# Editing a nanobody against a Bacteroidia Rieske protein

The starting design is a 122-residue nanobody (VHH) modelled against a Rieske (2Fe-2S) protein from Bacteroidia.

Target sequence: MKKIAICTTEECQSLGKKEVTIEGQPILIIYSDGKYYAIDSLCPHAKTRLISGRIEDETLTCANHGICFDLSDGAIRLDKIDEDLLEQLDVDNLPFGSLKIYPLTIENGMIMIEI

Starting design: QVQLQESGGGLVQAGGSLRLSCAVSGSTSNISIVGWYRQAPGKQREFVASIRSNGSTSYRDSVKGRFTISRDNAKNTVYLQMNSLKPEDTAVYYCNAQLKNTYPSPGPNSYWGQGTQVTVSS

Folding the sequences together gives this model.
């Protein structure tokens, strides 16, 4: 694992979300409610770009099918998925995985990720 | 790999109480959230309650004030205390675990227990 400098905290805060590609991996950097996150840029379900997703209460909801993920650790938020969607899912065989989260630190005002 | 085993179900009269247990084993340090879901005959599985690794909880509106989810980390066990039970609470109750996916993760998964029957008689 290596640390890679992405952007300043000021730039990330100004944009809210920033897509980057690092060694062929599309990564989304997010600023929300005083915290920074680094995630896979594409939704695990349908590969929809997560930059279009809605952020609420440290979760990210994909714009396509409303699949919800925990921003802190990438877990599927099955408890936050709309009840109508949950009723349509085969919960024993979900057609999607969780969201990959990249470790993120701030060093001298610079966003650093491990990849 | 995570294994979940529910216990504590049974037959209880309306207004009564039960405590369900979900014993969690395997790679438990990677668990992000444990939840309880229920499924009545002829219906789809529905959310009941969840507890995150940071301790925050969520509840289905129809059980708020009656059910309490809690965790004993030393025993790797999640509990659902069910009070003021109603016939409408009759269902098989399932424990669910959702795992973290922090790089370099070995792979994300959702795990279910086999369920425990709760029957509330009027």
């Amino acid at each position: 694992m290596k640390k890679i400098a992405i952007c300043t905290t000021e730039e990330c805060q100004s944009l809210g979300k920033k897509e980057v590609t690092i060694e062929g991996q599309p990564i989304l950097i997010i600023y929300s409610d005083g915290k920074y996150y680094a995630i896979d840029s594409l939704c695990p379900h349908a590969k929809t770009r997560l930059i279009s997703g809605r952020i609420e209460d440290e979760t990210l909801t994909c714009a396509n099918h409303g699949i919800c993920f925990d921003l802190s650790d990438g877990a599927i938020r099955l408890d936050k998925i709309d009840e109508d969607l949950l009723e349509q899912l085969d919960v024993d065989n979900l057609p999607f995985g969780s969201l990959k989260i990249y470790p993120l630190t701030i060093e001298n005002g610079m966003i650093m990720i491990e990849i | 790999q995570v294994q979940l085993q529910e216990s504590g179900g049974g037959l209880v009269q309306a207004g009564g109480s039960l405590r369900l247990s979900c014993a969690v084993s395997g790679s438990t340090s990677n668990i992000s959230i444990v939840g309880w879901y229920r499924q009545a005959p002829g219906k789809q599985r529905e959310f009941v309650a969840s507890i995150r690794s940071n301790g925050s909880t969520s509840y289905r509106d129809s059980v708020k004030g009656r059910f309490t989810i809690s965790r004993d980390n030393a025993k790797n066990t999640v509990y659902l205390q069910m009070n003021s039970l109603k016939p409408e609470d009759t269902a098989v109750y399932y424990c669910n675990a959702q795992l973290k996916n922090t790089y370099p993760s070995p792979g994300p998964n959702s795990y279910w227990g086999q369920g425990t029957q709760v029957t509330v008689s009027s």

Residues are numbered sequentially along each chain, without an antibody numbering scheme. All structures and binding effects here come from computed models, not measurements.

The binder sits against the target with all three CDR loops and a stretch of framework. In CDR3, N101 and Y103 form backbone hydrogen bonds with target I101. CDR1's S32 hydrogen-bonds to target D73, while CDR2's S50 and R52 meet target D79 and D70. Framework residues Y37 and W112 cover target L78, and R45 and R60 form salt bridges with target D92 and E83.

Each step edits the best design so far, called the parent. Edits always name binder residues.

## Step 1: S32L

Relative to the parent, would S32L be expected to raise or lower binding?

Prediction: Lower it greatly. Serine's small hydroxyl group hydrogen-bonds to target D73. Leucine is larger and cannot donate that bond, which may explain why the variant has no reliable modelled pose.

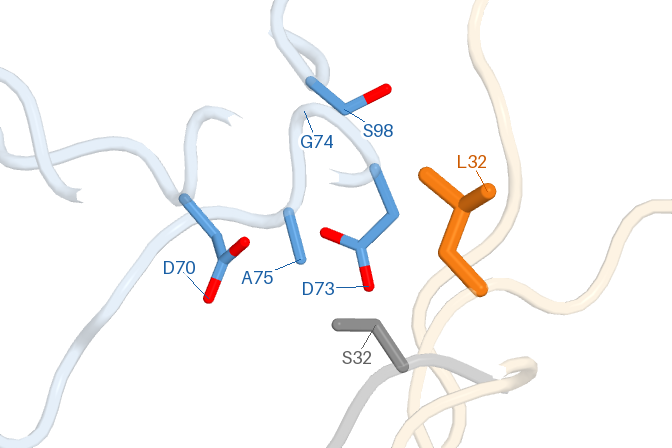
S32L near target D70, D73 and A75, with the old side chain gray, the new one orange and target residues blue. Throughout, dashed lines are the polar contacts of just the one model drawn; the description keeps to bonds found in a majority of the models.

## Step 2: L99E

Does L99E weaken or strengthen the modelled association?

Prediction: Weakens it sharply. This CDR3 leucine only grazes target A75 and S98, and glutamate makes no consistent contact. Binder N101 gains a bond to the backbone of target L99, but binder Y37 loses its bond to target D79 and W112 leaves target L78. The added charge may unsettle the loop, though the contacts do not show how.

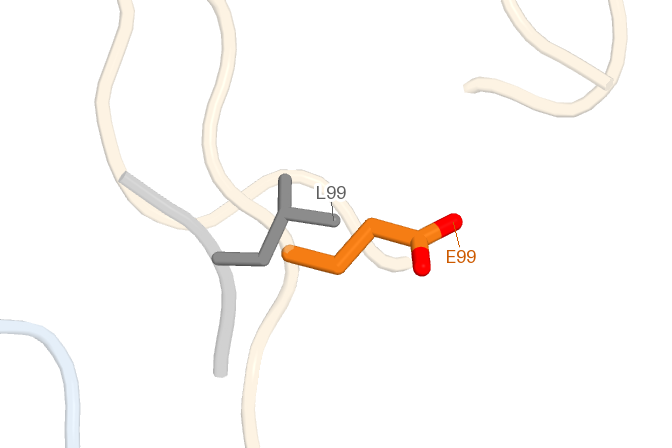
L99E, with no target residue close enough to draw.

## Step 3: S32R

Up, down or flat: how is S32R predicted to affect binding?

Prediction: Far down. Arginine could in principle replace serine's hydrogen bond to target D73 with a salt bridge, yet no dependable pose emerges. A complementary charge apparently cannot make up for so long a side chain.

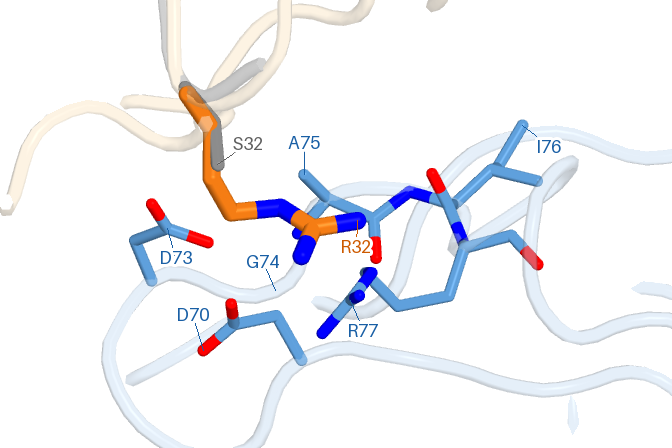
S32R laid onto the parent's pose, near target D70, D73 and R77.

## Step 4: S50D

Is S50D a predicted gain, loss or wash?

Prediction: A large loss. This CDR2 serine lies against target D79 and hydrogen-bonds to it. Aspartate would bring two negative charges together, a likely reason that the binder's placement becomes uncertain.

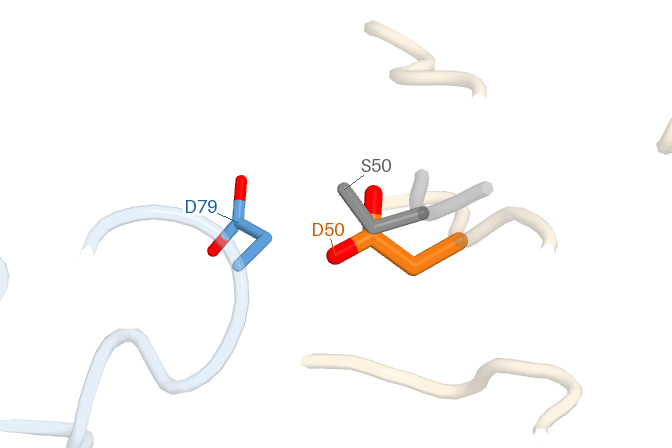
S50D beside target D79.

## Step 5: T102V/S110N

Is T102V/S110N expected to be harmful or helpful?

Prediction: Helpful, apparently, and this variant becomes the parent. Both edits are in CDR3. Valine swaps threonine's hydroxyl for a methyl group, keeps the contact with target P103 and adds one with target D73. Where S110 had no consistent partner, asparagine hydrogen-bonds to the backbone of target V91 and rests against target L94.

Binder N101 gives up its bond to the backbone of target S98. Either edit or both could account for the net gain.

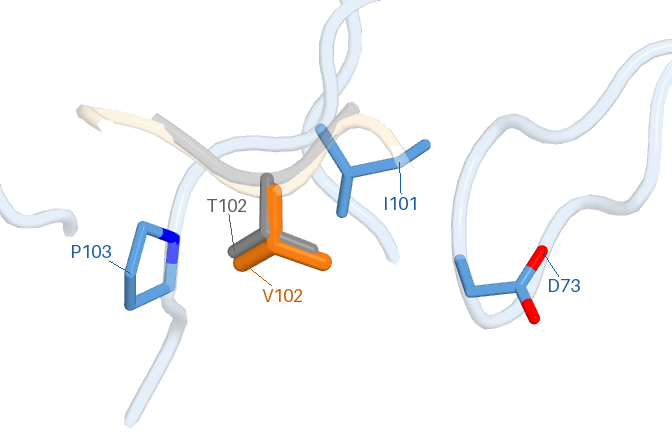
T102V among target D73, I101 and P103.

## Step 6: Q98P

Would Q98P be expected to raise or lower binding?

Prediction: Lower it severely. This CDR3 glutamine only brushes target A75, I76 and L78, yet the proline variant cannot be placed with confidence. Proline restricts the backbone and removes its amide hydrogen, so it may distort the base of the loop.

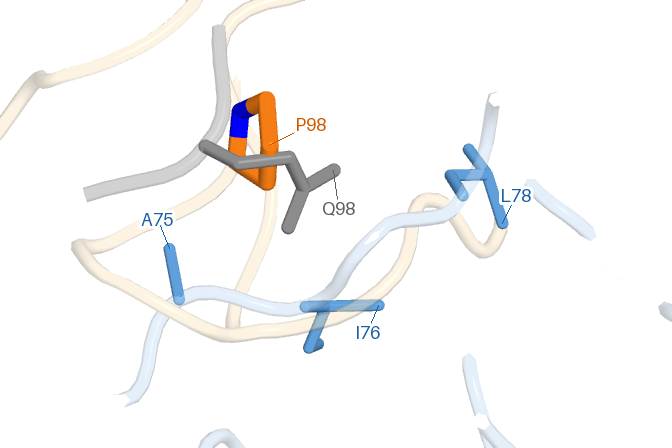
Q98P laid onto the parent's pose, near target A75, I76 and L78.

## Step 7: S32Y

Does S32Y weaken or strengthen the modelled association?

Prediction: Weakens it greatly, leaving no trustworthy pose. Tyrosine keeps a hydroxyl but carries it at the far end of a ring, probably too far out to reproduce serine's bond to target D73.

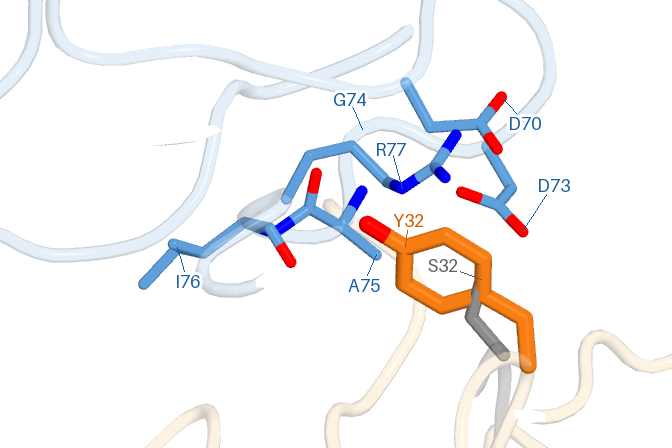
S32Y laid onto the parent's pose, near target D70, D73 and R77.

## Step 8: N96Y

Up, down or flat: what is predicted for N96Y?

Prediction: Steeply down. At the start of CDR3, asparagine and tyrosine alike only skim target L78. Elsewhere, binder Y37 and S50 lose their hydrogen bonds to target D79. Binder S58 picks up that aspartate, and binder I33 and Q98 gain contacts with target A75 and I76. The ring seems to shift the interface without adding useful packing of its own.

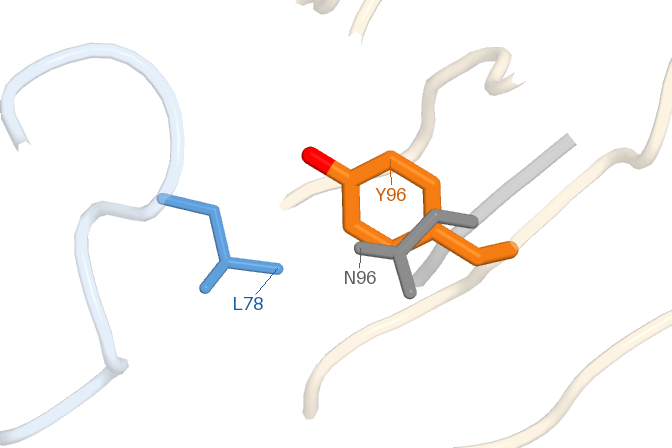
N96Y beside target L78.

## Step 9: N110R

Is N110R a predicted gain, loss or wash?

Prediction: A loss. Arginine stays against target L94 but lacks asparagine's bond to the backbone of target V91. Binder Y37 and S50 again let go of target D79, which bonds to binder S58 instead. The shorter amide appears to suit this spot better.

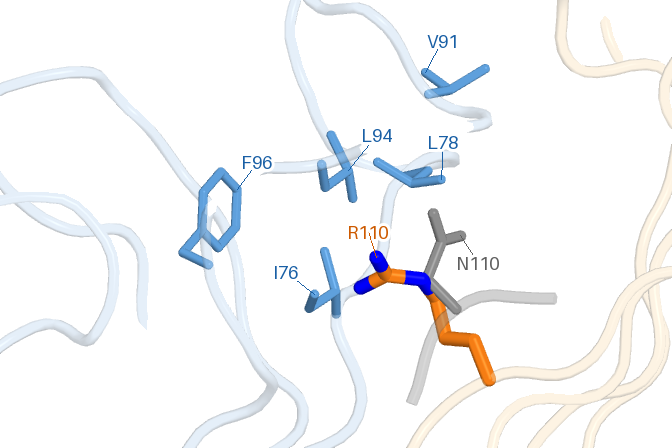
N110R near target L78, V91 and L94.

## Step 10: Y103M

Is Y103M expected to be harmful or helpful?

Prediction: Harmful, apparently. This CDR3 tyrosine spreads across target M1, K100, Y102 and I115. Methionine keeps the backbone bond to target I101 and still touches K100 and Y102, but misses M1 and I115. Small gains at binder N101 and V102 do not seem to replace the ring's reach.

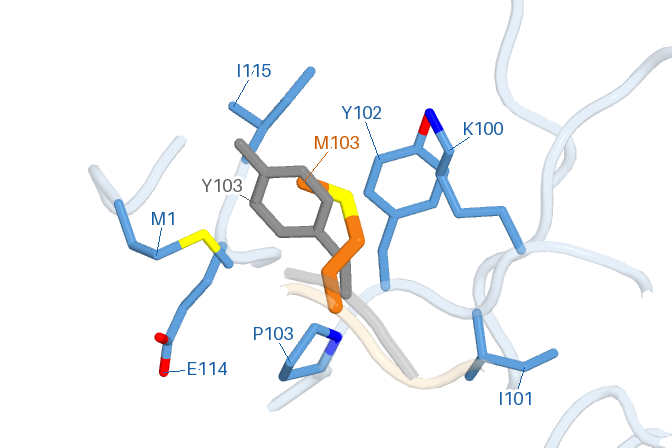
Y103M among target M1, K100, Y102 and I115.

## Step 11: Q98M/Y103M

Would Q98M/Y103M be expected to raise or lower binding?

Prediction: Lower it, most likely. Binder M98 sits more firmly against target I76 and L78 than glutamine did, but M103 again misses target M1 and I115. Binder R52 and S58 gain polar contacts with target E58 and K80, while binder N110 loses target V91 and L94. The extra nonpolar packing does not rescue Y103M.

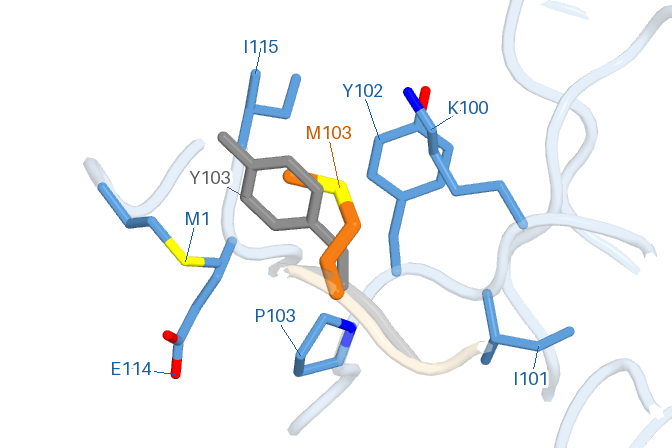
The Y103M edit of this pair, among target M1, K100, Y102 and I115.

## Step 12: Y103L/N109E

Does Y103L/N109E weaken or strengthen the modelled association?

Prediction: Weakens it greatly. Of tyrosine's partners, leucine keeps only target K100, and even the backbone bond to target I101 goes. Binder V102 also leaves target P103. Glutamate reaches target S98 from a previously unengaged CDR3 position. Losing the ring is a plausible cause, but the two effects cannot be separated.

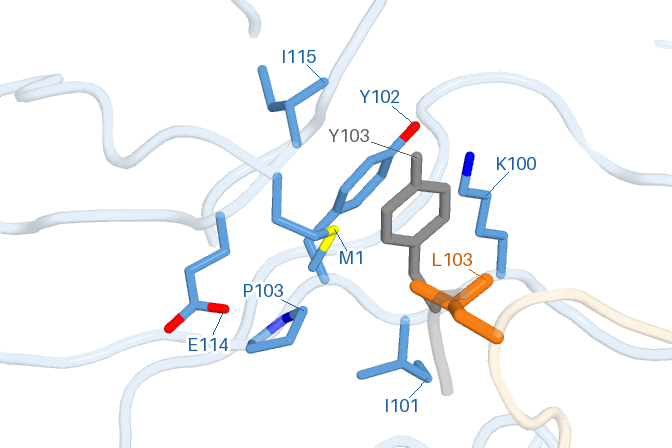
Y103L among target K100, I101 and Y102.

## Step 13: L99T

Up, down or flat: how is L99T predicted to affect binding?

Prediction: Up, so L99T joins T102V/S110N in the parent. Leucine grazed target A75 and S98, and threonine grazes only A75. Over in CDR2, binder S58 gains a hydrogen bond to target K80. The local contacts do not explain the gain, though a small, uncharged, branched residue may support the loop's shape better than leucine or glutamate.

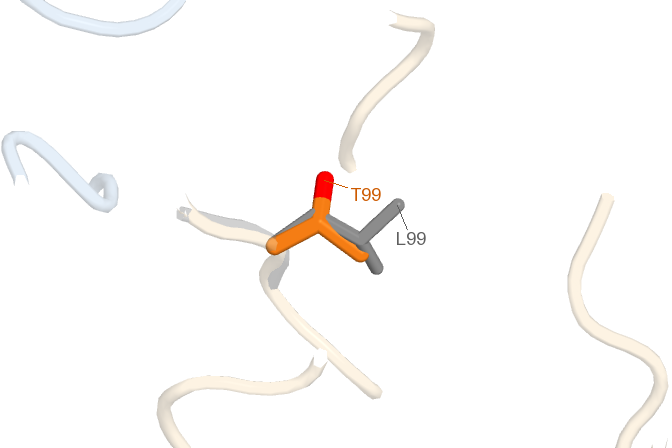
L99T, with no target residue close enough to draw.

## Step 14: Q98L/T99M

Is Q98L/T99M a predicted gain, loss or wash?

Prediction: A heavy loss, with no reliable pose. In the parent, binder Q98 rests against target I76 and T99 lies at the edge of target A75. Two nonpolar replacements may change how the base of CDR3 sits, but neither can be singled out.

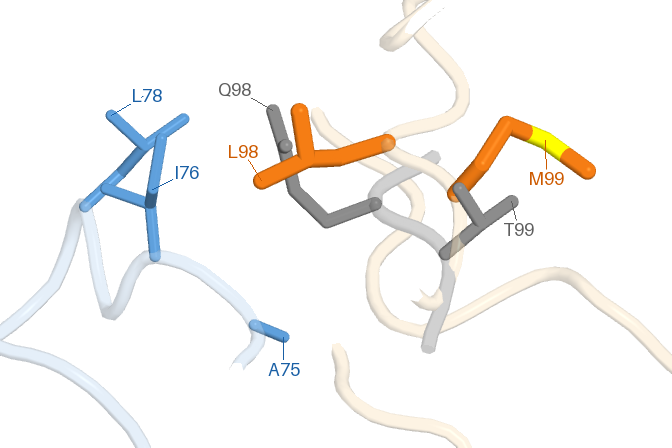
Q98L/T99M near target A75, I76 and L78.

## Step 15: N110R

On the parent that now carries T99, is N110R expected to be harmful or helpful?

Prediction: Very harmful, apparently. Arginine keeps target L94 and trades the backbone bond to target V91 for one to F96. Binder I33, Y37 and Q44 lose contacts with target R77, D79 and E87, respectively, while binder S58 moves onto D79. In both parents, the longer side chain seems to pull the wider interface out of position.

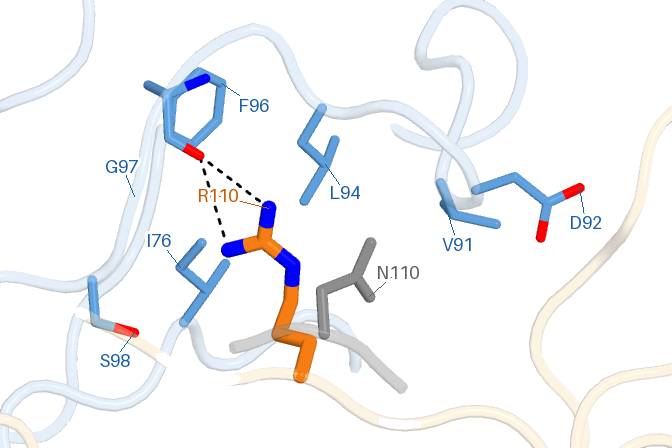
N110R near target V91, L94 and F96.

## Step 16: S32H

Would S32H be expected to raise or lower binding?

Prediction: Lower it greatly. Histidine can donate a hydrogen bond, as serine does to target D73, but its placement in the complex is uncertain. This again suggests that size matters as well as polarity.

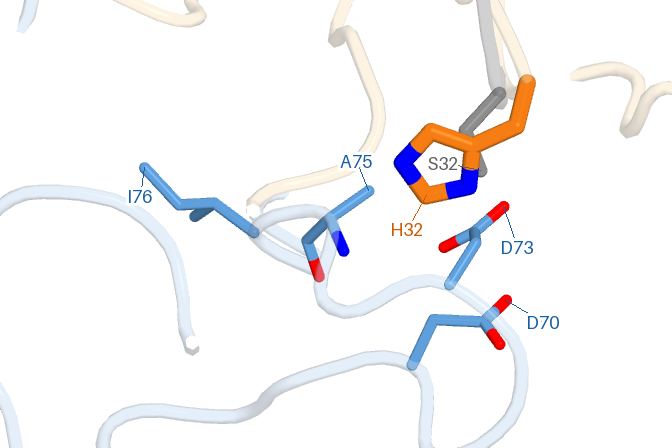
S32H laid onto the parent's pose, near target D70, D73 and A75.

## Step 17: R52L/N101P

Does R52L/N101P weaken or strengthen the modelled association?

Prediction: Weakens it drastically, and no credible pose remains. Binder R52 forms a salt bridge with target D70, although it also lies near the like-charged target R77. Binder N101 hydrogen-bonds to target S98 and to the backbones of target D73 and I101. Leucine removes the charge, and proline removes both the side-chain amide and the backbone donor. Either could be enough.

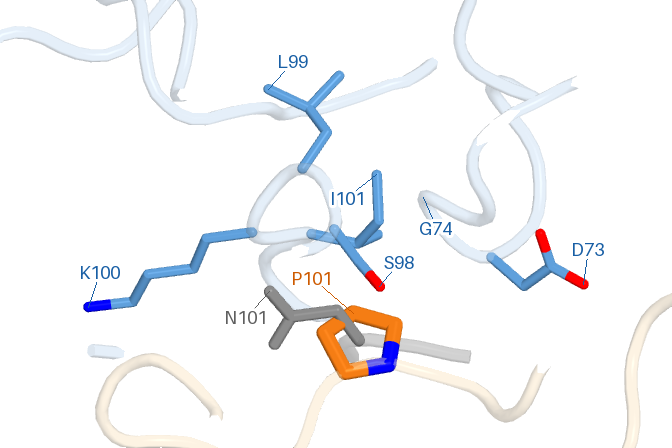
N101P among target D73, S98 and I101.

## Step 18: S58R

Up, down or flat: what is predicted for S58R?

Prediction: About flat, and the parent stays. This CDR2 serine hydrogen-bonds to target K80. Arginine instead lies along K80 and forms a salt bridge with target D79, but brings its positive charge close to both K80 and target R77. Attraction and repulsion may roughly cancel.

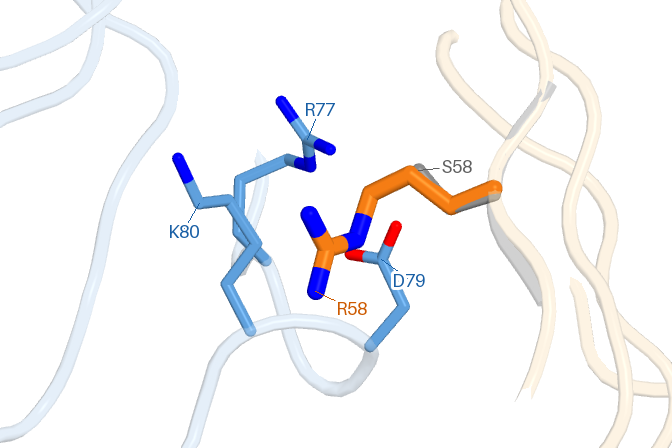
S58R among target R77, D79 and K80.

## Step 19: S32F/S58D

Is S32F/S58D a predicted gain, loss or wash?

Prediction: A large loss, without a dependable pose. Phenylalanine cannot keep serine's bond to target D73. Aspartate might attract target K80, serine 58's partner, but would also sit near target D79. The result fits the other bulky edits at binder position 32, so it says little about S58D alone.

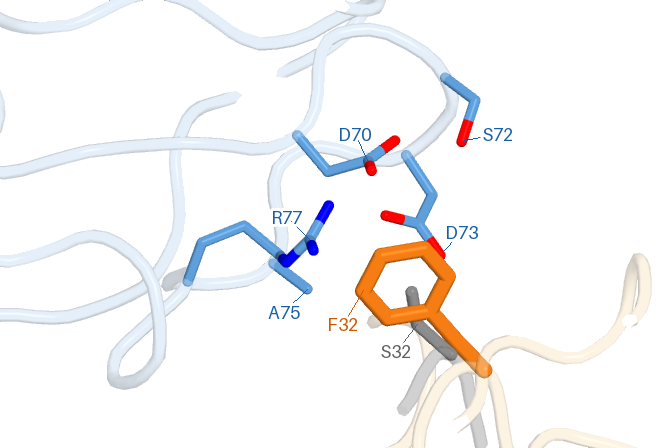
S32F near target D70, D73 and R77.

## The final design and what the target favors

The best design carries L99T/T102V/S110N. It is predicted to bind better than the start, and its interface is modelled with confidence.

Final design: QVQLQESGGGLVQAGGSLRLSCAVSGSTSNISIVGWYRQAPGKQREFVASIRSNGSTSYRDSVKGRFTISRDNAKNTVYLQMNSLKPEDTAVYYCNAQTKNVYPSPGPNNYWGQGTQVTVSS

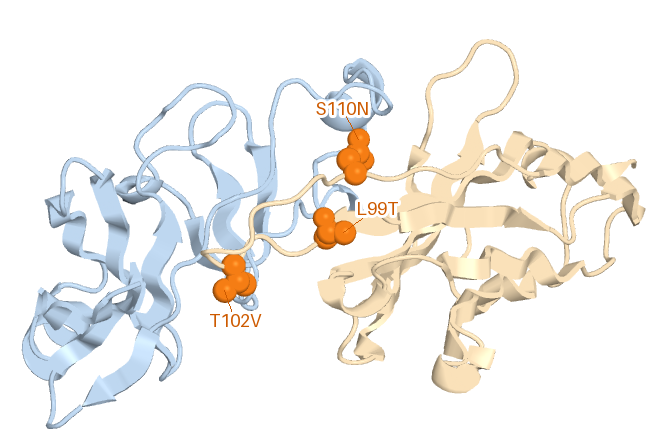
The final complex, with the target pale blue, the binder pale orange and the side chains that differ from the start shown as orange spheres.

The predictions favor small hydrogen-bond donors facing target D73 and D79, supplied by binder S32 and S50. Every larger residue tried at 32 fares much worse, as does a negative charge at 50.

In CDR3, they favor keeping N101's hydrogen bonds and an aromatic ring at 103, which covers target K100, Y102 and I115. They also favor V102 against target P103 together with N110 at the backbone of target V91, and a small, uncharged threonine at 99.

Binder Y37 and W112 provide aromatic cover for target L78, while R45, R52 and R60 pair with target D92, D70 and E83. These contacts look worth preserving, though none is tested alone.

The predictions argue against a bulky ring at binder position 96, proline at 98, glutamate at 99 and arginine at 110. They also suggest little benefit from a new salt bridge that places its charge among like charges, as at binder position 58.